# Reading a nanobody interface on a Pseudomonas Ig-like protein

The target is a bacterial Ig-like domain-containing protein from Pseudomonas.

Target sequence: MPWPALTGVTITFSEAVSGFTNADLSVVNGTLSAVASTDGGLTWTATFTPKAATSDSSNLISLNKAGVTDAAGNTGSGTTVSNNYAIDTVRPTATIVVADSALKAGETSLVTITFSEAVSGFTNADLSVANGTLSTVTSTNGGLTWTATFTPASTERFHQR

Starting nanobody, numbered sequentially rather than by an antibody scheme: EVQLVESGGGVVQPGGSLRLSCAASGFDISDHVLYWYRQAAGIERELIASISLSGTAYYVDSVKGRFTISRDNSENTMYLQMNSLRAEDTGLYYCTAERIVKRVTILVGDAYWGQGTLVTVSS

Structure prediction before any mutation:
């Protein structure tokens, strides 16, 4: 489950155009920065920001060509659509369970992290671990439940949530 | 398989010339807008030249008058002729292509990037 991220959008015309603005575009489930061109209106770029808390596997950006003028002054007609893109900005929630909340010298504890939905790309870098170390998190059920072993850094008693 | 391969880079002195090639395989460039980008160390890739389906060329100001983009659809290859090279032209040069079916293409997401060809301009 990726966090909301910016995605590049490129609008390429067969020949250079003028009069192209964001008003010519229909964008769903997000926002698009102002289109800009550095090659005389042949290629236009913008950044797409997905809407938060949105899960939709089928999205298109549409261009109404009626607002777009070529170098000869002719306006276009009809609609062009983008490739499909998926949006999944629903943030998973997690619970963390430490099996033994009072560790003694030489003890380790199982740590179980359960998400509200399966996630990919979860690693130990996503965790803050104090007073010890955590083995590599692994999942045997497709990223819904992750486990690791906690080892205290010393003989301290440890209570963890 | 679809592939664009950049070549022709090298080391030249300031004022020198190089000709870069971008050879396509697995598709026909005739219905594509074609591009050259460059990337200097520590900087994002920048568009430097574009060529339309009809062969109309566009350049950023820093290369106008010195660089010439061209396409040879019969050889399925695009070129960048670089003259009067300067130290600031040093970098990796990449080509890419965008297929046009109905006069415009909207791409959401990143383009494919190859390995590039290195151009070094040193005194």
């Amino acid at each position: 489950m990726p966090w909301p991220a910016l995605t590049g959008v490129t609008i390429t015309f067969s020949e250079a155009v003028s009069g192209f603005t964001n008003a010519d575009l229909s964008v769903v489930n997000g926002t698009l920065s102002a289109v800009a061109s550095t090659d005389g209106g042949l290629t236009w770029t913008a950044t797409f920001t997905p809407k938060a808390a949105t899960s939709d596997s089928s999205n298109l950006i549409s261009l109404n060509k009626a607002g777009v003028t070529d170098a000869a002054g002719n306006t276009g007609s009809g609609t062009t659509v983008s490739n499909n893109y998926a949006i999944d900005t629903v943030r998973p929630t997690a619970t963390i369970v430490v099996a033994d909340s009072a560790l003694k010298a030489g003890e380790t504890s199982l740590v179980t992290i359960t998400f509200s939905e399966a996630v990919s790309g979860f690693t130990n870098a996503d965790l803050s671990v104090a007073n010890g170390t955590l083995s590599t998190v692994t999942s045997t059920n497709g990223g819904l439940t992750w486990t690791a072993t906690f080892t205290p850094a010393s003989t301290e008693r440890f209570h963890q949530r | 398989e679809v592939q664009l391969v950049e070549s022709g880079g090298g080391v030249v002195q300031p004022g020198g010339s190089l000709r870069l090639s971008c050879a396509a395989s697995g598709f026909d460039i005739s219905d594509h807008v074609l591009y050259w980008y460059r990337q200097a160390a520590g900087i994002e890739r920048e568009l430097i030249a574009s060529i339309s389906l009809s062969g109309t060329a566009y350049y950023v100001d820093s290369v106008k008058g010195r660089f010439t983009i061209s396409r040879d659809n019969s050889e399925n290859t695009m070129y960048l002729q670089m003259n009067s090279l300067r130290a600031e032209d040093t970098g990796l040069y990449y080509c890419t292509a965008e297929r046009i079916v109905k006069r415009v293409t909207i791409l959401v997401g990143d383009a494919y990037w190859g390995q590039g060809t290195l151009v070094t301009v040193s005194s």

Every structure and outcome below comes from a model's prediction, not from a lab measurement.

## Trial 1

What does V33I + L107G do to the starting nanobody?

Prediction: Binding is far less likely. V33 in CDR1 originally rests against target T12 and L42, while L107 in CDR3 pairs its backbone with target T10. The model cannot place the variant reliably. Isoleucine may crowd its site, or glycine may loosen the paired strand.

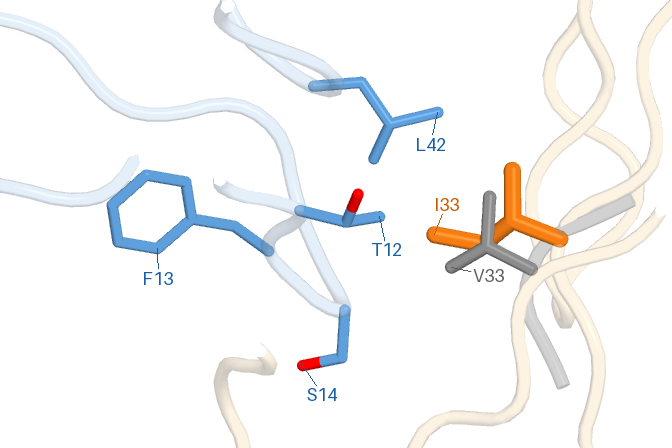
V33I near target T12 and L42, with the old side chain gray, the new one orange and target residues blue. Each close-up shows one of several predicted models, with close polar atoms joined by dashes; the text follows the consensus of the predictions, so the two can differ.

## Trial 2

How does S52Y + G109A fare?

Prediction: It is expected to destabilize the complex severely. S52 in CDR2 normally hydrogen-bonds to target E15 and touches L42, and G109 pairs with the backbone of target G8. No dependable arrangement emerges, perhaps because one of these small residues has little room to grow.

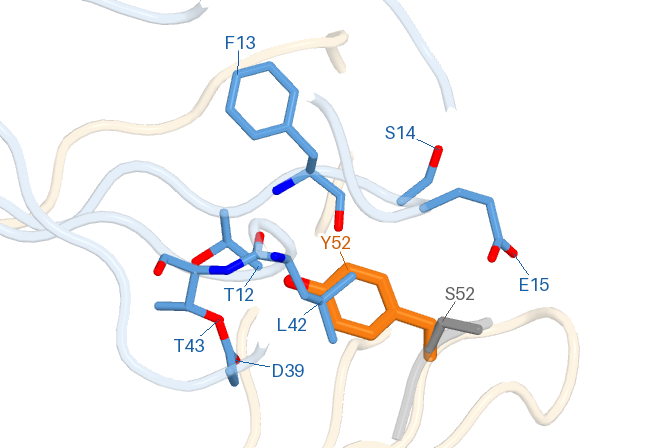
S52Y overlaid on the parent pose, near target E15 and L42.

## Trial 3

What follows from I100N + I106N?

Prediction: Modelled binding diminishes sharply, leaving the new contacts uncertain. In the parent sequence, I100 lies against target T12 and S14, and I106 against target I11, I61, T80 and S82. Polar asparagine probably replaces this hydrophobic packing poorly at one or both sites.

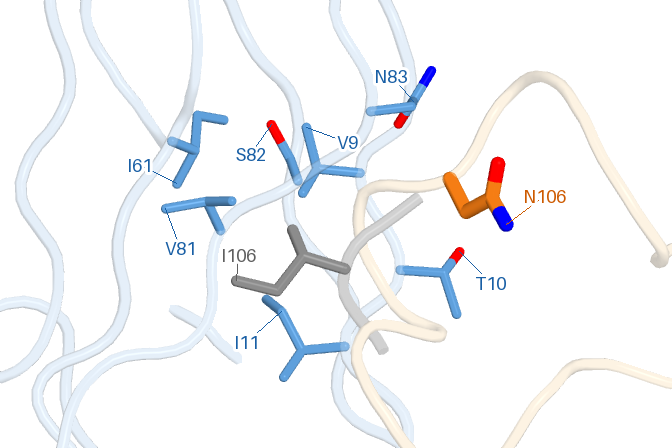
I106N overlaid on the parent pose, near target I11, I61 and S82.

## Trial 4

What is the effect of A111R?

Prediction: It stabilizes the modelled complex. A111 in CDR3 has no consistent target contact, and the longer arginine only grazes target T10 and T12, too little to explain the gain. A111R joins the parent sequence.

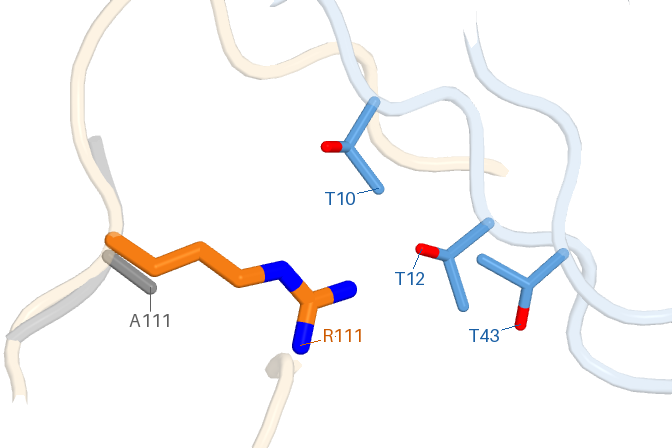
A111R near target T10, T12 and T43.

## Trial 5

How does the complex respond to V104N + V108F?

Prediction: It is greatly destabilized in the model, which finds no convincing fit. V104 ordinarily nestles among target F13, L63, K65 and T80. V108 meets target V9, I61 and Y85, its backbone bonding to N83. Polarity at the first site or bulk at the second could be responsible.

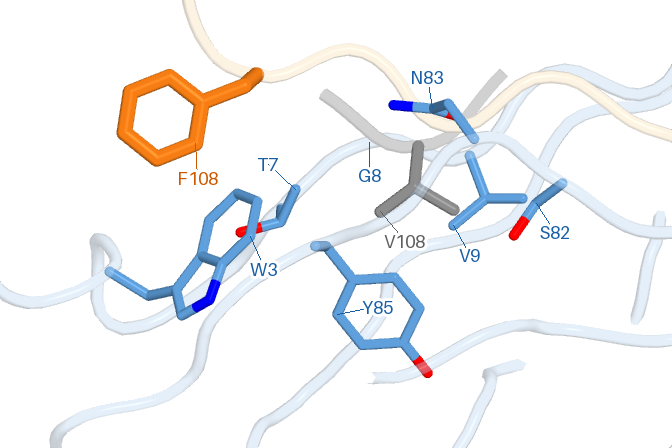
V108F overlaid on the parent pose, near target V9, N83 and Y85.

## Trial 6

What happens with V33F + I106L?

Prediction: The nanobody is far less likely to bind, and its placement becomes uncertain. V33 starts against target T12 and L42, and I106 against target I11, I61, L63, T80 and S82. Both replacements remain hydrophobic, suggesting that size or shape also matters.

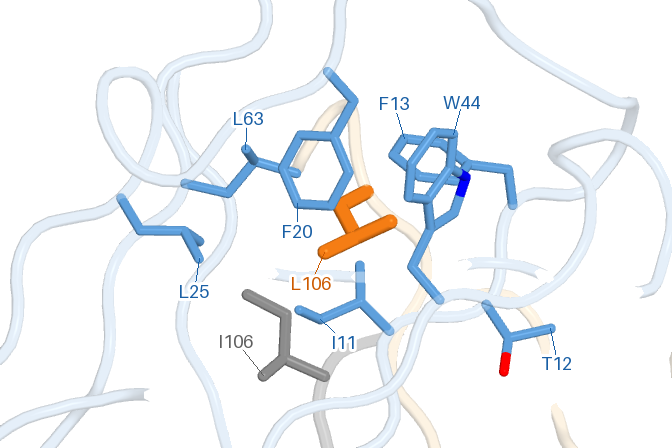
I106L overlaid on the parent pose, near target I11, F13 and L63.

## Trial 7

How does E98I + R103G compare with the parent sequence?

Prediction: The pair boosts computed binding. Isoleucine keeps position 98 against target T12, without glutamate's charge. Glycine gives up R103's salt bridge to target D70 but keeps the backbone pairing with target S14 and adds another hydrogen bond to it. Either mutation could account for the gain, and both carry forward.

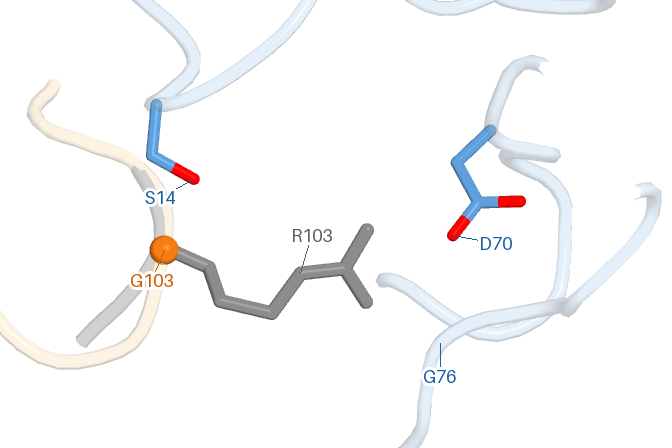
R103G near target S14 and D70.

## Trial 8

What does S50D do?

Prediction: Expected binding is essentially unchanged. A hydrogen bond to target D39 gives way to two neighboring negative charges. Binder L47 loses target D39, while binder Y58 trades target A16 and G40 for packing and a hydrogen bond at T38, which may compensate. The parent sequence keeps S50.

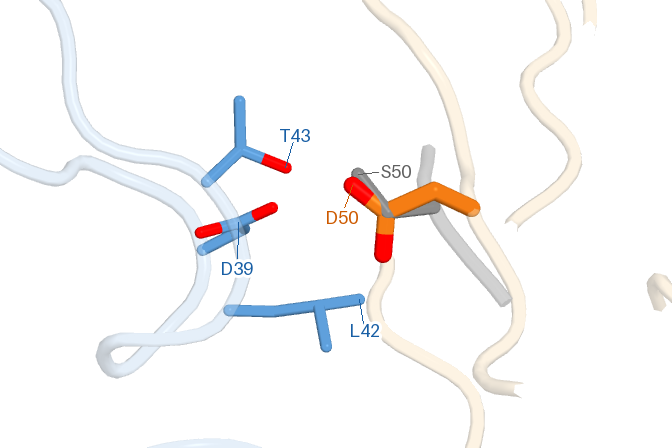
S50D near target D39, L42 and T43.

## Trial 9

What comes of Y35H + K102D?

Prediction: Together they stabilize the computed complex. Histidine retains the hydrogen bond to target T43 but loses the packing there and the bond to T12. D102 keeps a backbone hydrogen bond to target K65 and adds a salt bridge with it. Binder V33 gains target S14, and binder Y58 leaves target G40. Charge matching is a plausible cause, though neither mutation is tested alone. Both enter the parent sequence.

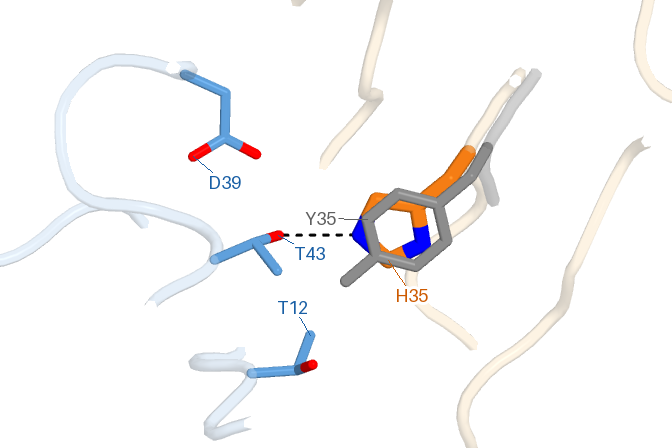
Y35H near target T12 and T43.

## Trial 10

How does I51F + V108E affect the complex?

Prediction: It is expected to destabilize it strongly. Position 51 only brushes target L42 with either side chain. E108 leaves valine's site on target V9, I61 and Y85 to hydrogen-bond with T10. Binder L107 shifts onto target V9, S82 and N83, and binder G109 loses its pairing with target G8. The hydrophobic patch appears to reject the charge, displacing the strand.

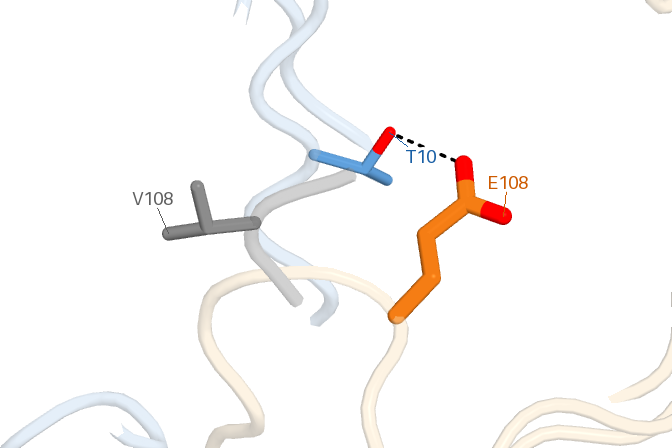
V108E near target T10, with the parent binder overlaid on the new pose.

## Trial 11

Where does V104L + I106M leave binding?

Prediction: It is greatly diminished, by the model. L104 touches the same target residues as valine. M106 keeps target I11, I61 and S82, loses T80 and reaches V9, L25 and V81. Reaching further need not mean fitting better: these sites may prefer beta-branched side chains, which also favor strand geometry.

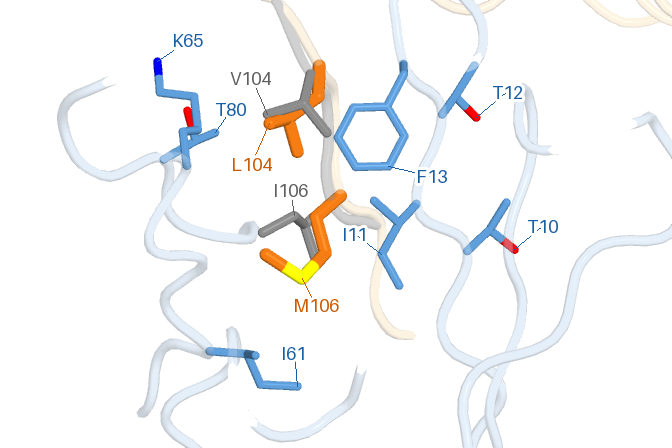
V104L + I106M near target I11, F13, I61 and T80.

## Trial 12

What is the result of D28T + S52A?

Prediction: Binding is about as likely as before. Position 28 has no lasting target contact either way. A52 still touches target L42 but loses E15, including the hydrogen bond, and binder V33 and L53 let go of target S14. These contacts seem dispensable here. Neither mutation is kept.

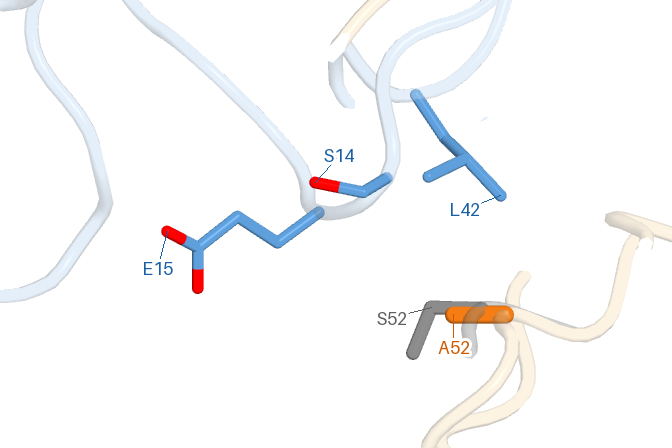
S52A near target S14, E15 and L42.

## Trial 13

How does G103I + I106N turn out?

Prediction: Computed binding diminishes steeply, with no trustworthy structure. G103 normally pairs with the backbone of target S14, and I106 covers target I11, I61, T80 and S82. Asparagine at 106 is a suspect shared with trial 3, although isoleucine at 103 could also strain the loop.

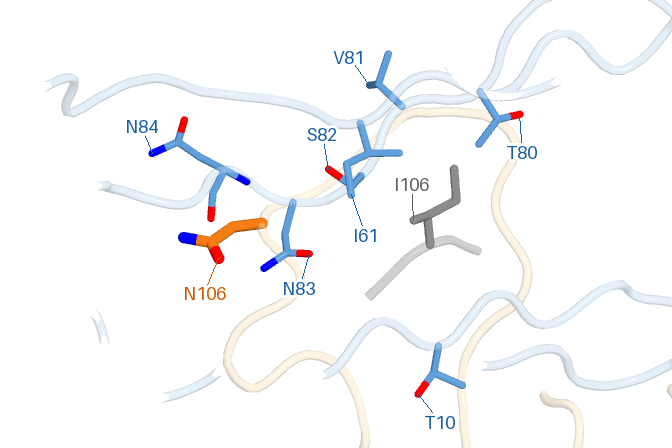
I106N overlaid on the parent pose, near target I61, T80 and S82.

## Trial 14

What does V33A + I106L change?

Prediction: It destabilizes the modelled complex. A33 loses target S14 and L42 and scarcely reaches T12. Binder S52 and L53 lose their hydrogen bonds to target E15 and S14. L106 retains isoleucine's partners and adds target L63. The cost cannot be divided between the mutations, but leucine permits a defined interface here, hinting that F33 contributes to the larger loss in trial 6.

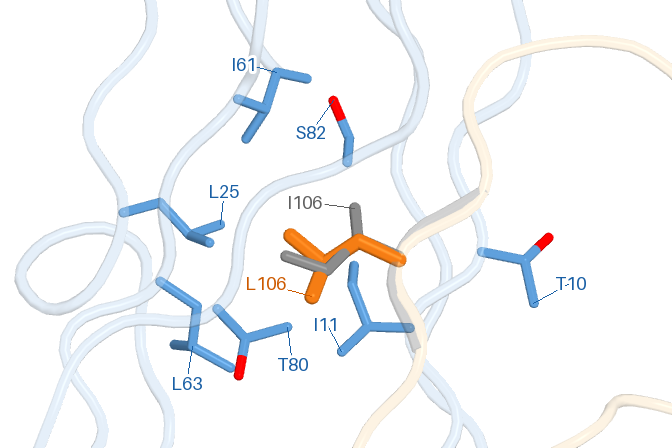
I106L near target I11, I61 and L63.

## Trial 15

How does L107F fare?

Prediction: The complex is expected to be about equally stable. Backbone pairing with target T10 persists, and the ring adds contact with target N83. This position seems to contribute mainly through its backbone. The parent sequence keeps L107.

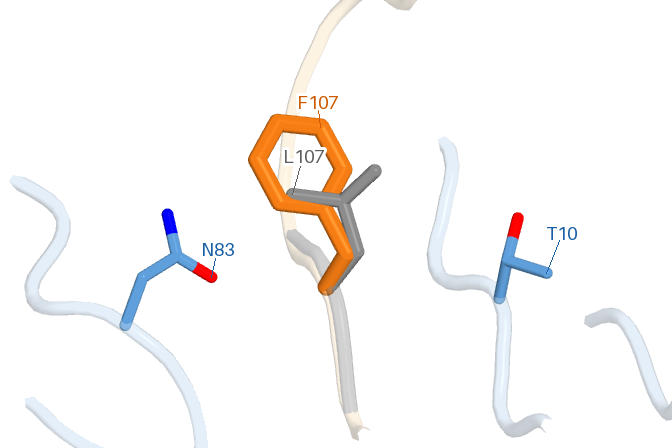
L107F near target T10 and N83.

## Trial 16

What follows from T105R + G109L?

Prediction: The nanobody is much less likely to bind. Both positions keep their backbone bonds, to target T12 and G8 respectively, and L109 adds contact with target T7. The contacts do not explain the loss.

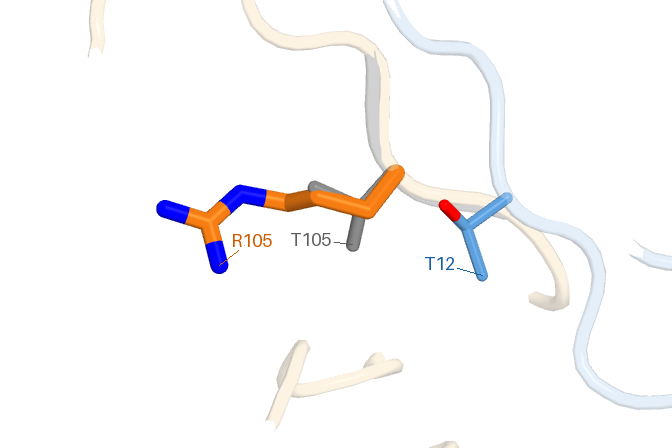
T105R beside target T12.

## Trial 17

What happens with S50Y + V108T?

Prediction: The pair greatly diminishes modelled binding. Y50 leans on target D39 and L42 without serine's hydrogen bond, and neighboring binder S52 and L53 lose contacts. T108 keeps target V9 and adds a hydrogen bond to N83, but loses I61 and Y85. Crowding in CDR2, reduced hydrophobic packing in CDR3, or both may be responsible.

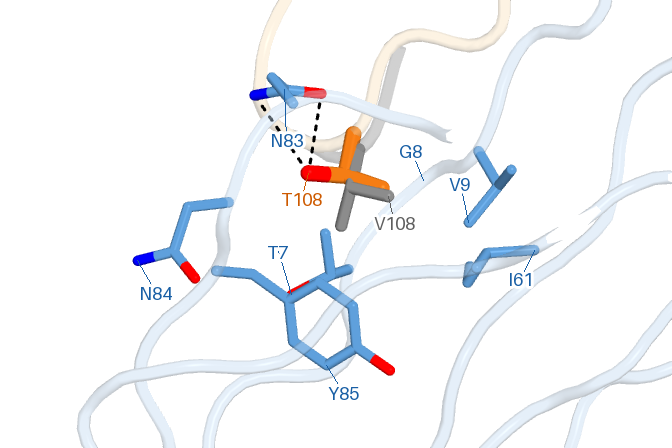
V108T near target V9, I61, N83 and Y85.

## What the predictions favor

The best design carries Y35H + E98I + K102D + R103G + A111R. By the model, it is far more likely to bind than the start, and its interface is predicted with confidence.

Final sequence: EVQLVESGGGVVQPGGSLRLSCAASGFDISDHVLHWYRQAAGIERELIASISLSGTAYYVDSVKGRFTISRDNSENTMYLQMNSLRAEDTGLYYCTAIRIVDGVTILVGDRYWGQGTLVTVSS

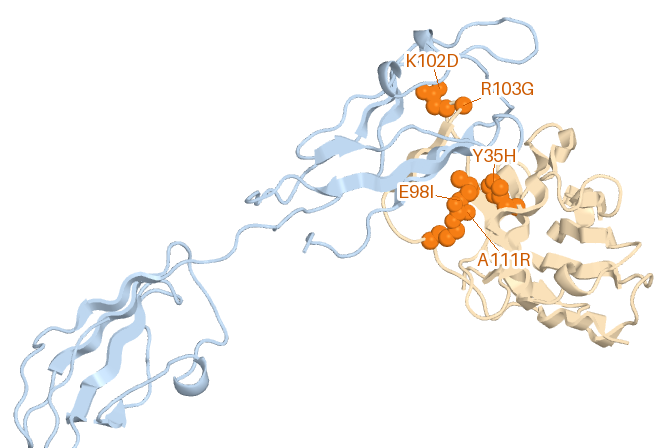
The final complex, with the target pale blue, the binder pale orange and side chains that differ from the start as orange spheres.

The predictions favor a CDR3 that runs alongside a target strand, with binder positions 103, 105, 107 and 109 pairing with the backbones of target S14, T12, T10 and G8. Between them, hydrophobic, beta-branched V104, I106 and V108 cover the target surface formed by V9, I11, F13, I61, L63 and Y85. Every variant that alters this trio fares worse, though each carries two mutations.

Around that core, the model favors valine at binder position 33 against target T12 and L42, and arginine at 111. It also favors two pairs: I98 with G103, and H35 with a D102 that faces target K65. It tolerates aspartate at 50, alanine at 52 and phenylalanine at 107.

The predictions argue against polar, charged or longer side chains at binder positions 104, 106 and 108. On the evidence of paired mutations only, they also discourage added bulk at 33, 50, 52, 103, 105 or 109, alanine at 33 and glycine at 107.